# Mutations in a nanobody modelled against an SGNH/GDSL hydrolase

The target was an SGNH/GDSL hydrolase family protein from *Mucilaginibacter antarcticus*.

Target sequence: MDPAPSVPIGVKETSTIVILGSSTAQGFGASSPDSSWAKKLEVFMNKKSKSNFVNLAYGGFTTYHVLPSGCTAPEKIQPDTARNITKALSYKPTLVIISLPNNDVANNYTNKEIVENFGKLTHILDSSKIQYIVFSTQPRDFTTLEQRRQITTLNDTLKAVYGYHFNDFLAALSDTDYFIKPEVAYGDAVHINNAGHTIIFNAISKHALLTNSCKCSVSN

Starting nanobody, numbered sequentially along the chain: EVQLLESGGGLVQPGGSLRLSCAASGRINSKYAIAWFRQAPGKERELVSEISVRGRINYADSVKGRFTISRDNSKNTLYLQMNSLKPEDTAVYYCNATDADSPDAISYWGQGTLVTVSS

A model of the two together, with the target as the first chain:
Amino acid sequence: MDPAPSVPIGVKETSTIVILGSSTAQGFGASSPDSSWAKKLEVFMNKKSKSNFVNLAYGGFTTYHVLPSGCTAPEKIQPDTARNITKALSYKPTLVIISLPNNDVANNYTNKEIVENFGKLTHILDSSKIQYIVFSTQPRDFTTLEQRRQITTLNDTLKAVYGYHFNDFLAALSDTDYFIKPEVAYGDAVHINNAGHTIIFNAISKHALLTNSCKCSVSN
Amino acid sequence: EVQLLESGGGLVQPGGSLRLSCAASGRINSKYAIAWFRQAPGKERELVSEISVRGRINYADSVKGRFTISRDNSKNTLYLQMNSLKPEDTAVYYCNATDADSPDAISYWGQGTLVTVSS
């Protein structure tokens, strides 16, 4: 058993958790809201302690959409001031979950620029002393091996950069040649189904930053 | 863009067969994942069968051995051959095409065709 390295105190008894993300974090591919990983996590955390969830995820989002208001972004893509990191901070969160960058790869962004965007987000969170978790993403059935493999190489890079902040589930969803496993496929070559959402939920619910939170009291 | 039109639904007795067609107005080539979904009254929409971008064919367990998905690229048409139909196959059947390479994950749905399996 490998305990998490010495990490900051996780969520408090009353917490505000903000999600930045795209379609899967919004719940797409689940047969109902209750089957989405985000709702499952909300229910799970509220059994432990009162947790206020604010889900700012929106379909199609890239890392550029969640950058601080006013940041430079590729042509015609601007940070979404209603759903970006600036908005997330207005909720005074105790934890921010960042669930991207599937659409970045689909937009042909380089791993370098994607990682730089994560760095902009996490620098702000570090400066604000706000805890965060960076999610891996799901595989996607791109027609080229190059783009399918890019999901994996990006995952490996983010895992190396973010260490105990990283929530890894990509391998559990992946088939040979980096395709979506048939049993977790929603059927549109992009999204995962209820089983896939459950895999993501199981990964986050066991994450060290959630399990190593303050050991104050569970009695009340 | 791509418009999908299902046809071939209707009323059929248990044990019967139907062949659904999905005509596309735009080219459906190998870059699209194509699928049939169904939704029974009061139930959630579910995957019936798909042809993945890599050409792998998958079936829901409830239809394996009875249904066959195929496509005819010359007619730009997707088919679902349904044999040994059961009352629980009663549903509106939808075809779907998704461009996995599209940044917005653009997905196209047909309007649906009703299949009723009843004596």

All structures and effects on binding described here were inferred by computation, and none was measured.

## 1. Arg54Tyr

Arg54Tyr, in CDR2, made the nanobody less likely to bind, by the model. The arginine had formed a salt bridge with the target's Asp175, hydrogen-bonded to its Thr176 backbone and rested against its Phe179. The tyrosine variant could not be placed with confidence, so its contacts were unknown. A rigid aromatic ring may have fitted poorly where a flexible chain had lain. The starting design was retained.

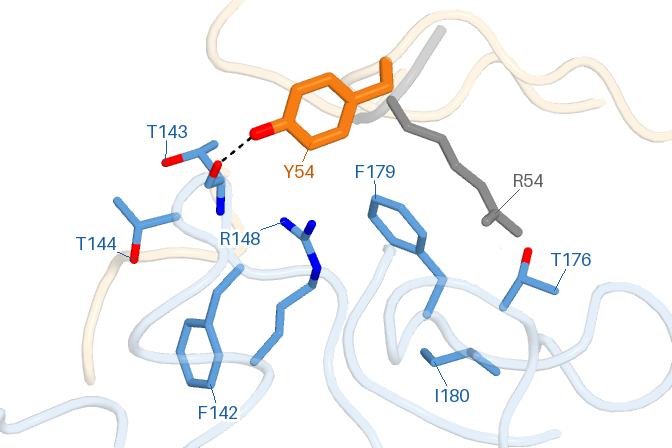
Arg54Tyr, with the old side chain in gray, the new one in orange and target residues, including Thr176, Phe179 and Ile180, in blue. These views use one predicted model apiece and draw its polar contacts as dashes; only those that persist from model to model count as bonds in the text.

## 2. Thr98Glu and Ala100His

With Thr98Glu and Ala100His in CDR3, the model judged binding far less likely. Thr98 had lain against the target's Asp188, while Ala100 had touched target Ala189 and hydrogen-bonded through its backbone to target Arg140. No reliable arrangement emerged for the variant. Glutamate may have been repelled by the aspartate, or histidine may have been too large for the alanine's place. Neither mutation was kept.

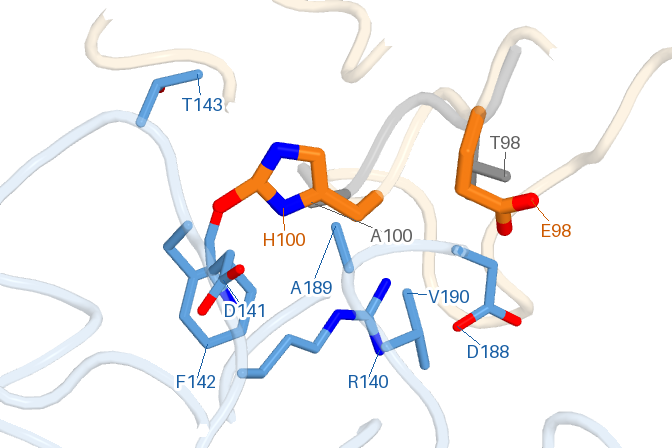
Thr98Glu and Ala100His beside target residues including Arg140, Asp188 and Ala189.

## 3. Lys31Arg

The CDR1 mutation Lys31Arg left the predicted likelihood of binding about the same. Lysine had only grazed the target's Thr143, whereas arginine settled against it. The exchange preserved the positive charge, and the closer contact apparently added little. The starting sequence remained the best design so far.

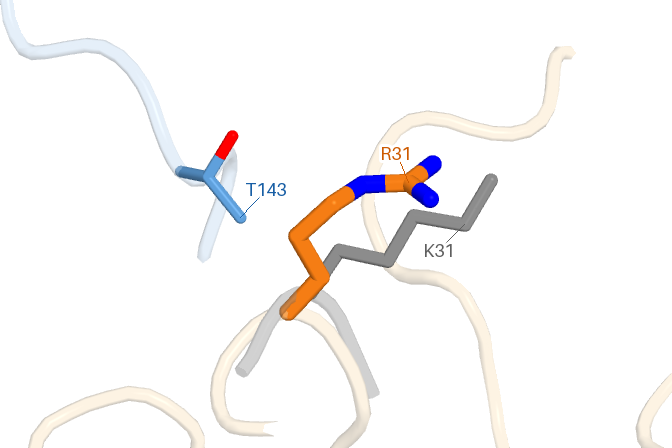
Lys31Arg beside the target's Thr143.

## 4. Glu50His

A variant carrying Glu50His in CDR2 was more likely to bind, according to the model. Glutamate had made only glancing contact with the target's Ala185 and Gly187, while histidine lay against Gly187. Glycine leaves its backbone accessible to a flat ring, which may explain the gain. Removing a negative charge near the target loop bearing Asp188 may also have helped. This variant became the best design so far.

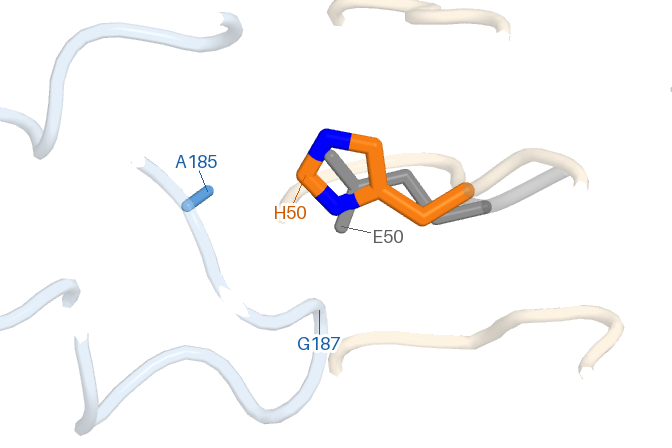
Glu50His with the target's Ala185 and Gly187.

## 5. His50Leu and Ala105Gln

Combining His50Leu in CDR2 with Ala105Gln in CDR3 lowered the modelled likelihood of binding. His50 had rested on the target's Gly187 and Ala105 on its Val190, but the variant's position on the target was uncertain. Leucine lacks the flat face of histidine, and glutamine put a longer, polar chain at a small nonpolar contact. Either could have been responsible, and both were discarded.

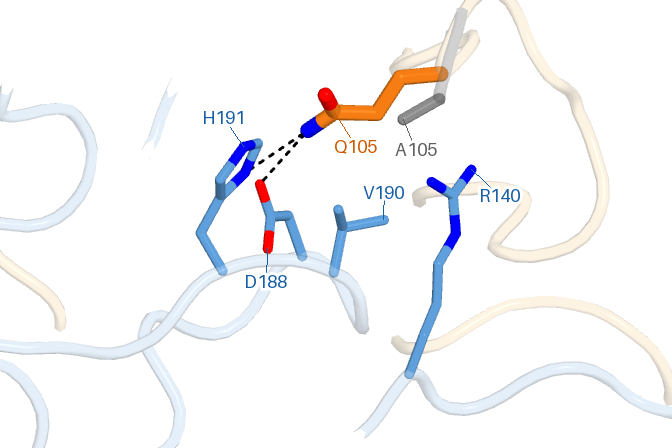
Ala105Gln with the target's Arg140, Asp188, Val190 and His191.

## 6. Arg54Trp and Asp101Asn

By the model, Arg54Trp in CDR2 together with Asp101Asn in CDR3 made binding much less likely. In the best design so far, Arg54 retained only its contact with target Phe179. Asp101 sat against target Thr143, hydrogen-bonding to both its backbone and its side chain.

The variant yielded no dependable complex. Tryptophan may have posed the same problem of bulk as tyrosine, and a neutral amide generally accepts hydrogen bonds less strongly than a carboxylate. The effects could not be separated, and neither mutation was carried forward.

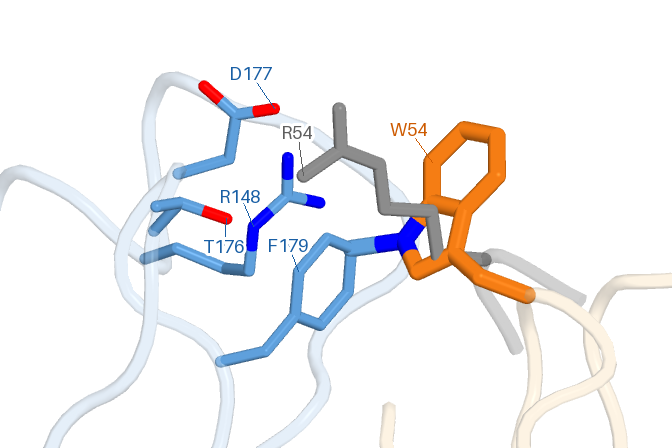
Arg54Trp with the target's Arg148, Thr176, Asp177 and Phe179.

## 7. Asp101Tyr and Pro103Val

The CDR3 pair Asp101Tyr and Pro103Val gave a nanobody predicted to be far less likely to bind. Asp101 had supplied hydrogen bonds to target Thr143, and Pro103 had leaned on Ala106 and Asn107 in a target helix. The new contacts could not be established. Tyrosine probably could not reproduce the compact carboxylate's bonding, while valine would have released proline's restraint on the loop. The pair was dropped.

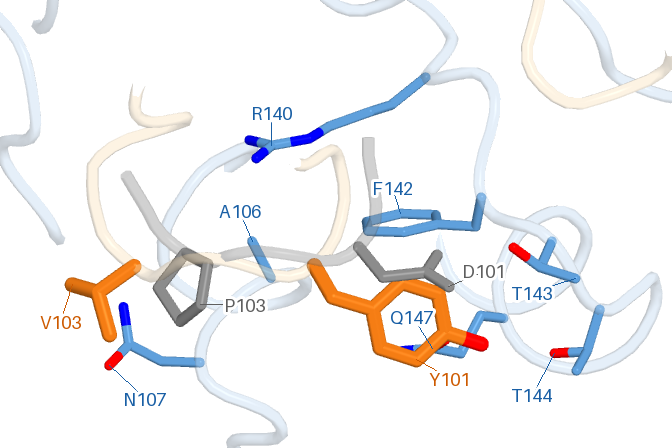
Asp101Tyr and Pro103Val among target residues including Ala106, Asn107 and Thr143.

## 8. Ser102Pro

After Ser102Pro in CDR3, binding was about as likely as before, by the model. Proline kept serine's backbone hydrogen bond to target Arg140, suggesting that the hydroxyl was dispensable. Nearby, the nanobody's Ala100 gained contact with target Ala189 and its Pro103 gained a backbone hydrogen bond to target Arg140, but its Ala105 lost touch with target Val190. These shifts may have offset one another. Serine was retained.

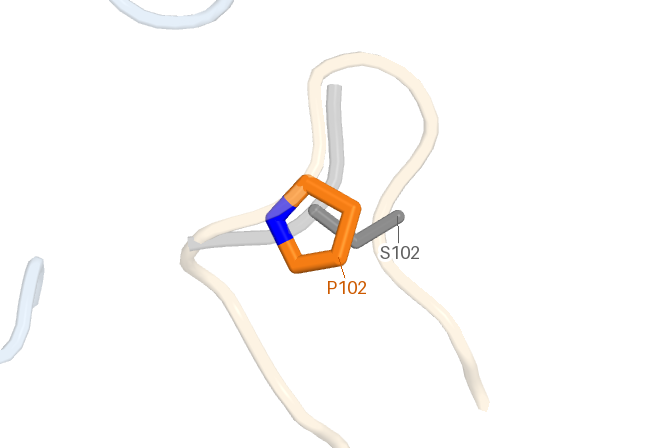
Ser102Pro, with no target residue near enough to be drawn.

## 9. His50Val and Ala100Trp

His50Val in CDR2 and Ala100Trp in CDR3 sharply reduced the computed likelihood of binding. His50 had lain on the target's Gly187, and the backbone of Ala100 had bonded to target Arg140. The model found no convincing placement for the variant. As in variant 2, a large ring at position 100 may have crowded a closely approaching backbone, although losing His50 could also have contributed. Both mutations were set aside.

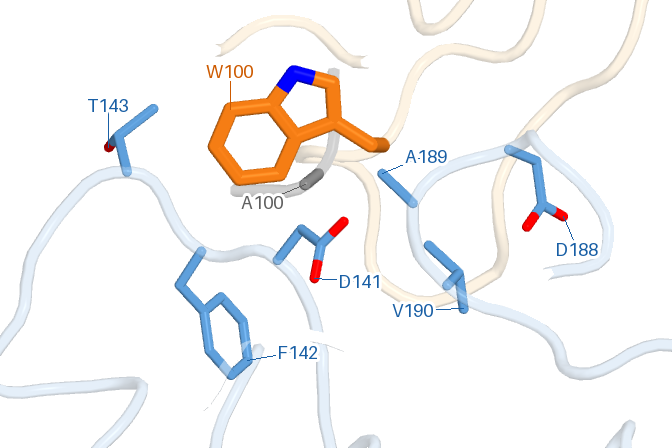
Ala100Trp among target residues including Asp141, Phe142 and Ala189.

## 10. Arg56Leu and Ser107Ala

The model found little change in the likelihood of binding with Arg56Leu in CDR2 and Ser107Ala in CDR3. Arg56 had formed a salt bridge with the target's Asp175, whereas leucine made no lasting contact. Nanobody position 107 had no persistent partner before or after. The salt bridge therefore appeared dispensable in this background. The Glu50His variant remained the best design so far.

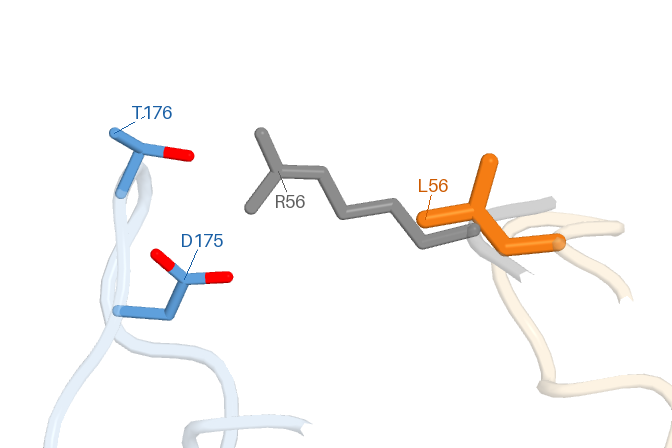
Arg56Leu with the target's Asp175 and Thr176.

## 11. Arg54Ser and Ala100Pro

With Arg54Ser in CDR2 and Ala100Pro in CDR3, the nanobody was more likely to bind, by the model. Serine maintained the contact with target Phe179, so a long side chain was not needed there. Proline preserved the backbone hydrogen bond to target Arg140 and added contacts with the target's Asp141 and Ala189.

Its compact ring may have filled the available space while stiffening the loop, though neither mutation was tested alone. Both joined His50 in the best design so far.

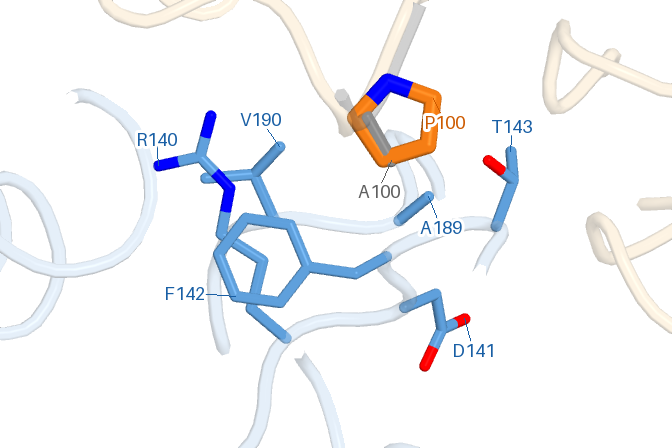
Ala100Pro among target residues including Arg140, Asp141 and Ala189.

## 12. Pro103Leu

On its own, Pro103Leu in CDR3 made predicted binding far less likely. Proline had rested against the target's Ala106 and Asn107, and with leucine no trustworthy complex was obtained. Since leucine is also nonpolar, the loss pointed to proline's compact shape or its hold on the backbone. The same need could have contributed to the result of variant 7. Pro103 stayed.

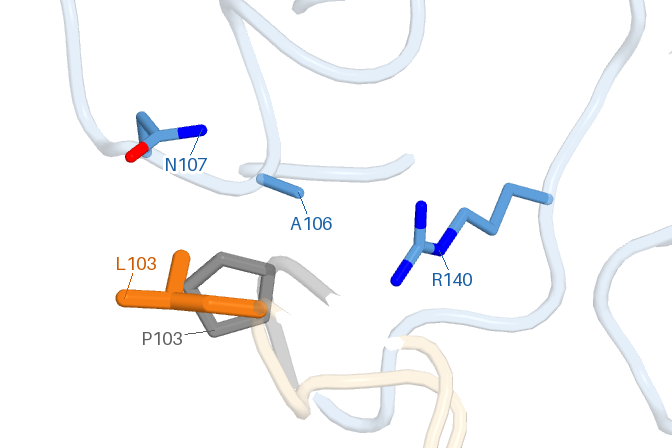
Pro103Leu with the target's Ala106, Asn107 and Arg140.

## 13. Arg56Asn and Asn58Arg

Exchanging two CDR2 residues, through Arg56Asn and Asn58Arg, left the nanobody less likely to bind in the model. Previously, Arg56 had paired with target Asp175, and both residues had touched target Pro182. Now Asn56 lay against target Phe179. Arg58 formed salt bridges with the target's Asp141 and Asp175, touched its Phe179 and hydrogen-bonded to its Ile180 backbone.

Elsewhere, the nanobody's framework residue Glu44 lost contact with target Ser31. The contacts did not readily explain the decline, given the added polar bonds. The exchange was not kept.

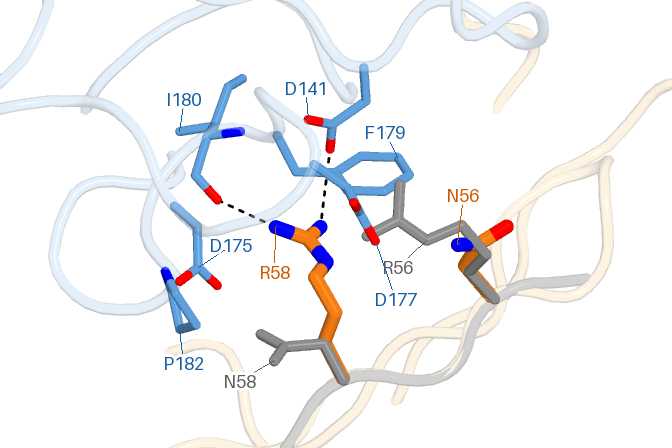
Arg56Asn and Asn58Arg, with the old binder overlaid on the new pose, near target residues including Asp141, Asp175, Phe179 and Ile180.

## 14. Thr98Asn and Pro100Ala

Binding became less likely, as computed, when Thr98Asn accompanied the reversion Pro100Ala in CDR3. Asparagine touched target Asp188, as threonine had. Alanine kept the backbone bond to target Arg140 and the contact with target Ala189, but no longer reached target Asp141. This was consistent with a contribution from Pro100, although a cost from Asn98 could not be excluded. Thr98 and Pro100 were retained.

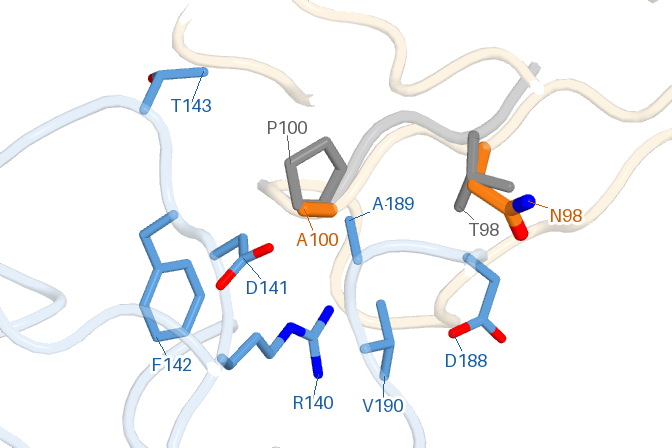
Thr98Asn and Pro100Ala with target residues including Arg140, Asp141, Asp188 and Ala189.

## 15. Arg56Asp and Asn58Leu

The model rated a variant with Arg56Asp and Asn58Leu in CDR2 as less likely to bind. Aspartate lost arginine's salt bridge to target Asp175 and its contact with target Pro182. Leu58 still touched that proline, and the nanobody's Thr98 gained a hydrogen bond to the backbone of target Asp188.

Because variant 10 had tolerated losing the bridge, repulsion between aspartates was a plausible cause. Leu58 might instead have been responsible, or Arg56 might have mattered more once Arg54 was gone. Neither mutation was adopted.

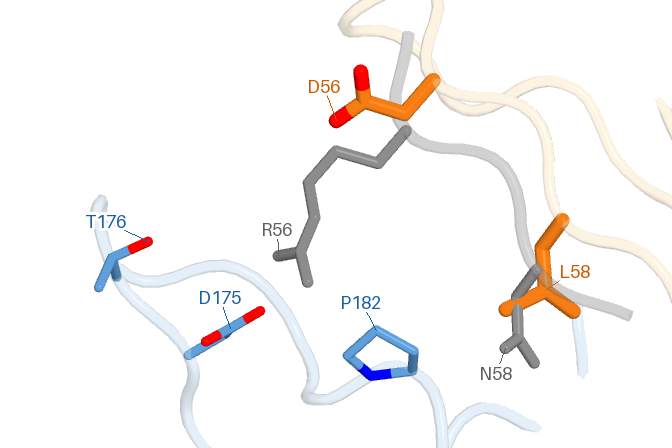
Arg56Asp and Asn58Leu with the target's Asp175, Thr176 and Pro182.

## 16. Ser52Tyr and Asp104Ser

Ser52Tyr in CDR2 and Asp104Ser in CDR3 made the nanobody far more likely to bind, by the model. Ser52 had merely brushed the target's Asp141. Tyrosine lay against both that residue and target Phe179, and hydrogen-bonded to the backbone of target Ile180. Nanobody position 104 made no consistent contact in either form.

The contacts suggested that tyrosine's ring and hydroxyl suited a partly aromatic, partly polar surface. Removing a negative charge at position 104 may also have helped near an acidic site, so the gain belonged to the pair. Both were kept.

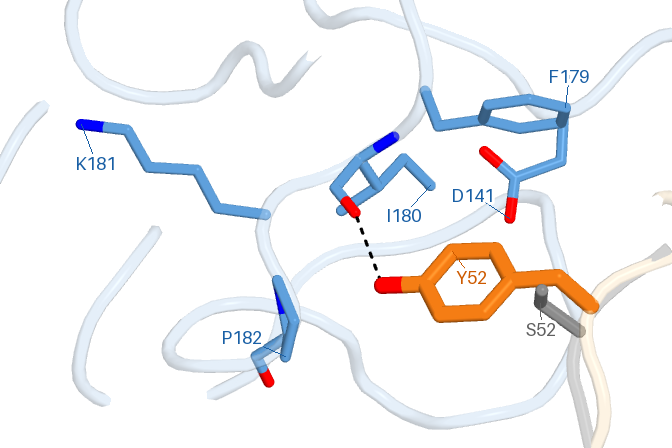
Ser52Tyr among target residues including Asp141, Phe179 and Ile180.

## The final design and what the predictions favored

Variant 16 was the best overall and was predicted to be far more likely to bind than the starting nanobody. It carried Glu50His, Ser52Tyr, Arg54Ser, Ala100Pro and Asp104Ser, and its interface was modelled with confidence.

Final sequence: EVQLLESGGGLVQPGGSLRLSCAASGRINSKYAIAWFRQAPGKERELVSHIYVSGRINYADSVKGRFTISRDNSKNTLYLQMNSLKPEDTAVYYCNATDPDSPSAISYWGQGTLVTVSS

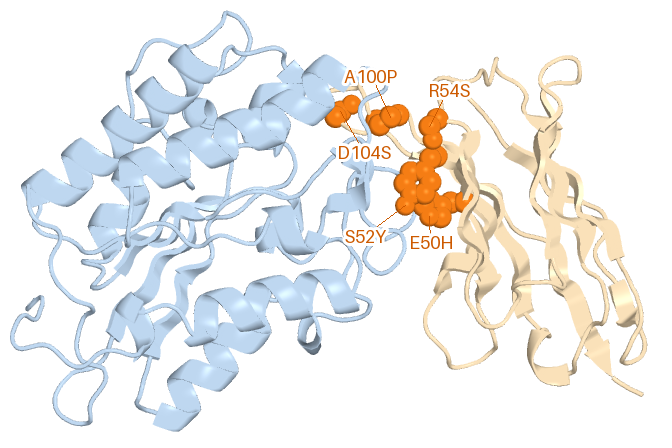
The whole final complex, with the target in pale blue, the nanobody in pale orange and side chains that differ from the start as orange spheres.

In CDR3, the predictions favored compact residues: Thr98 against target Asp188, Pro100 against target Asp141 and Ala189, Pro103 against target Asn107, and Ala105 against target Val190. Hydrogen bonds joined Asp101 to target Thr143, and the loop's backbone at positions 100 and 102 to target Arg140. Of these side-chain preferences, only Pro103 was supported by a single mutation.

In CDR2, they favored histidine at position 50 and, within paired changes, tyrosine at 52 and a small serine at 54, both beside target Phe179. Arg56 remained opposite target Asp175. The framework contacts of Phe37, Glu44 and Leu47 were never tested by mutation.

The predictions argued against replacing Pro103 or placing an aromatic ring at position 54. Less certainly, because the mutations came in pairs, they disfavored large rings at 100, aliphatic residues at 50, replacement of Asp101, and acidic side chains at 56 or 98, where the nanobody faced the target's aspartates.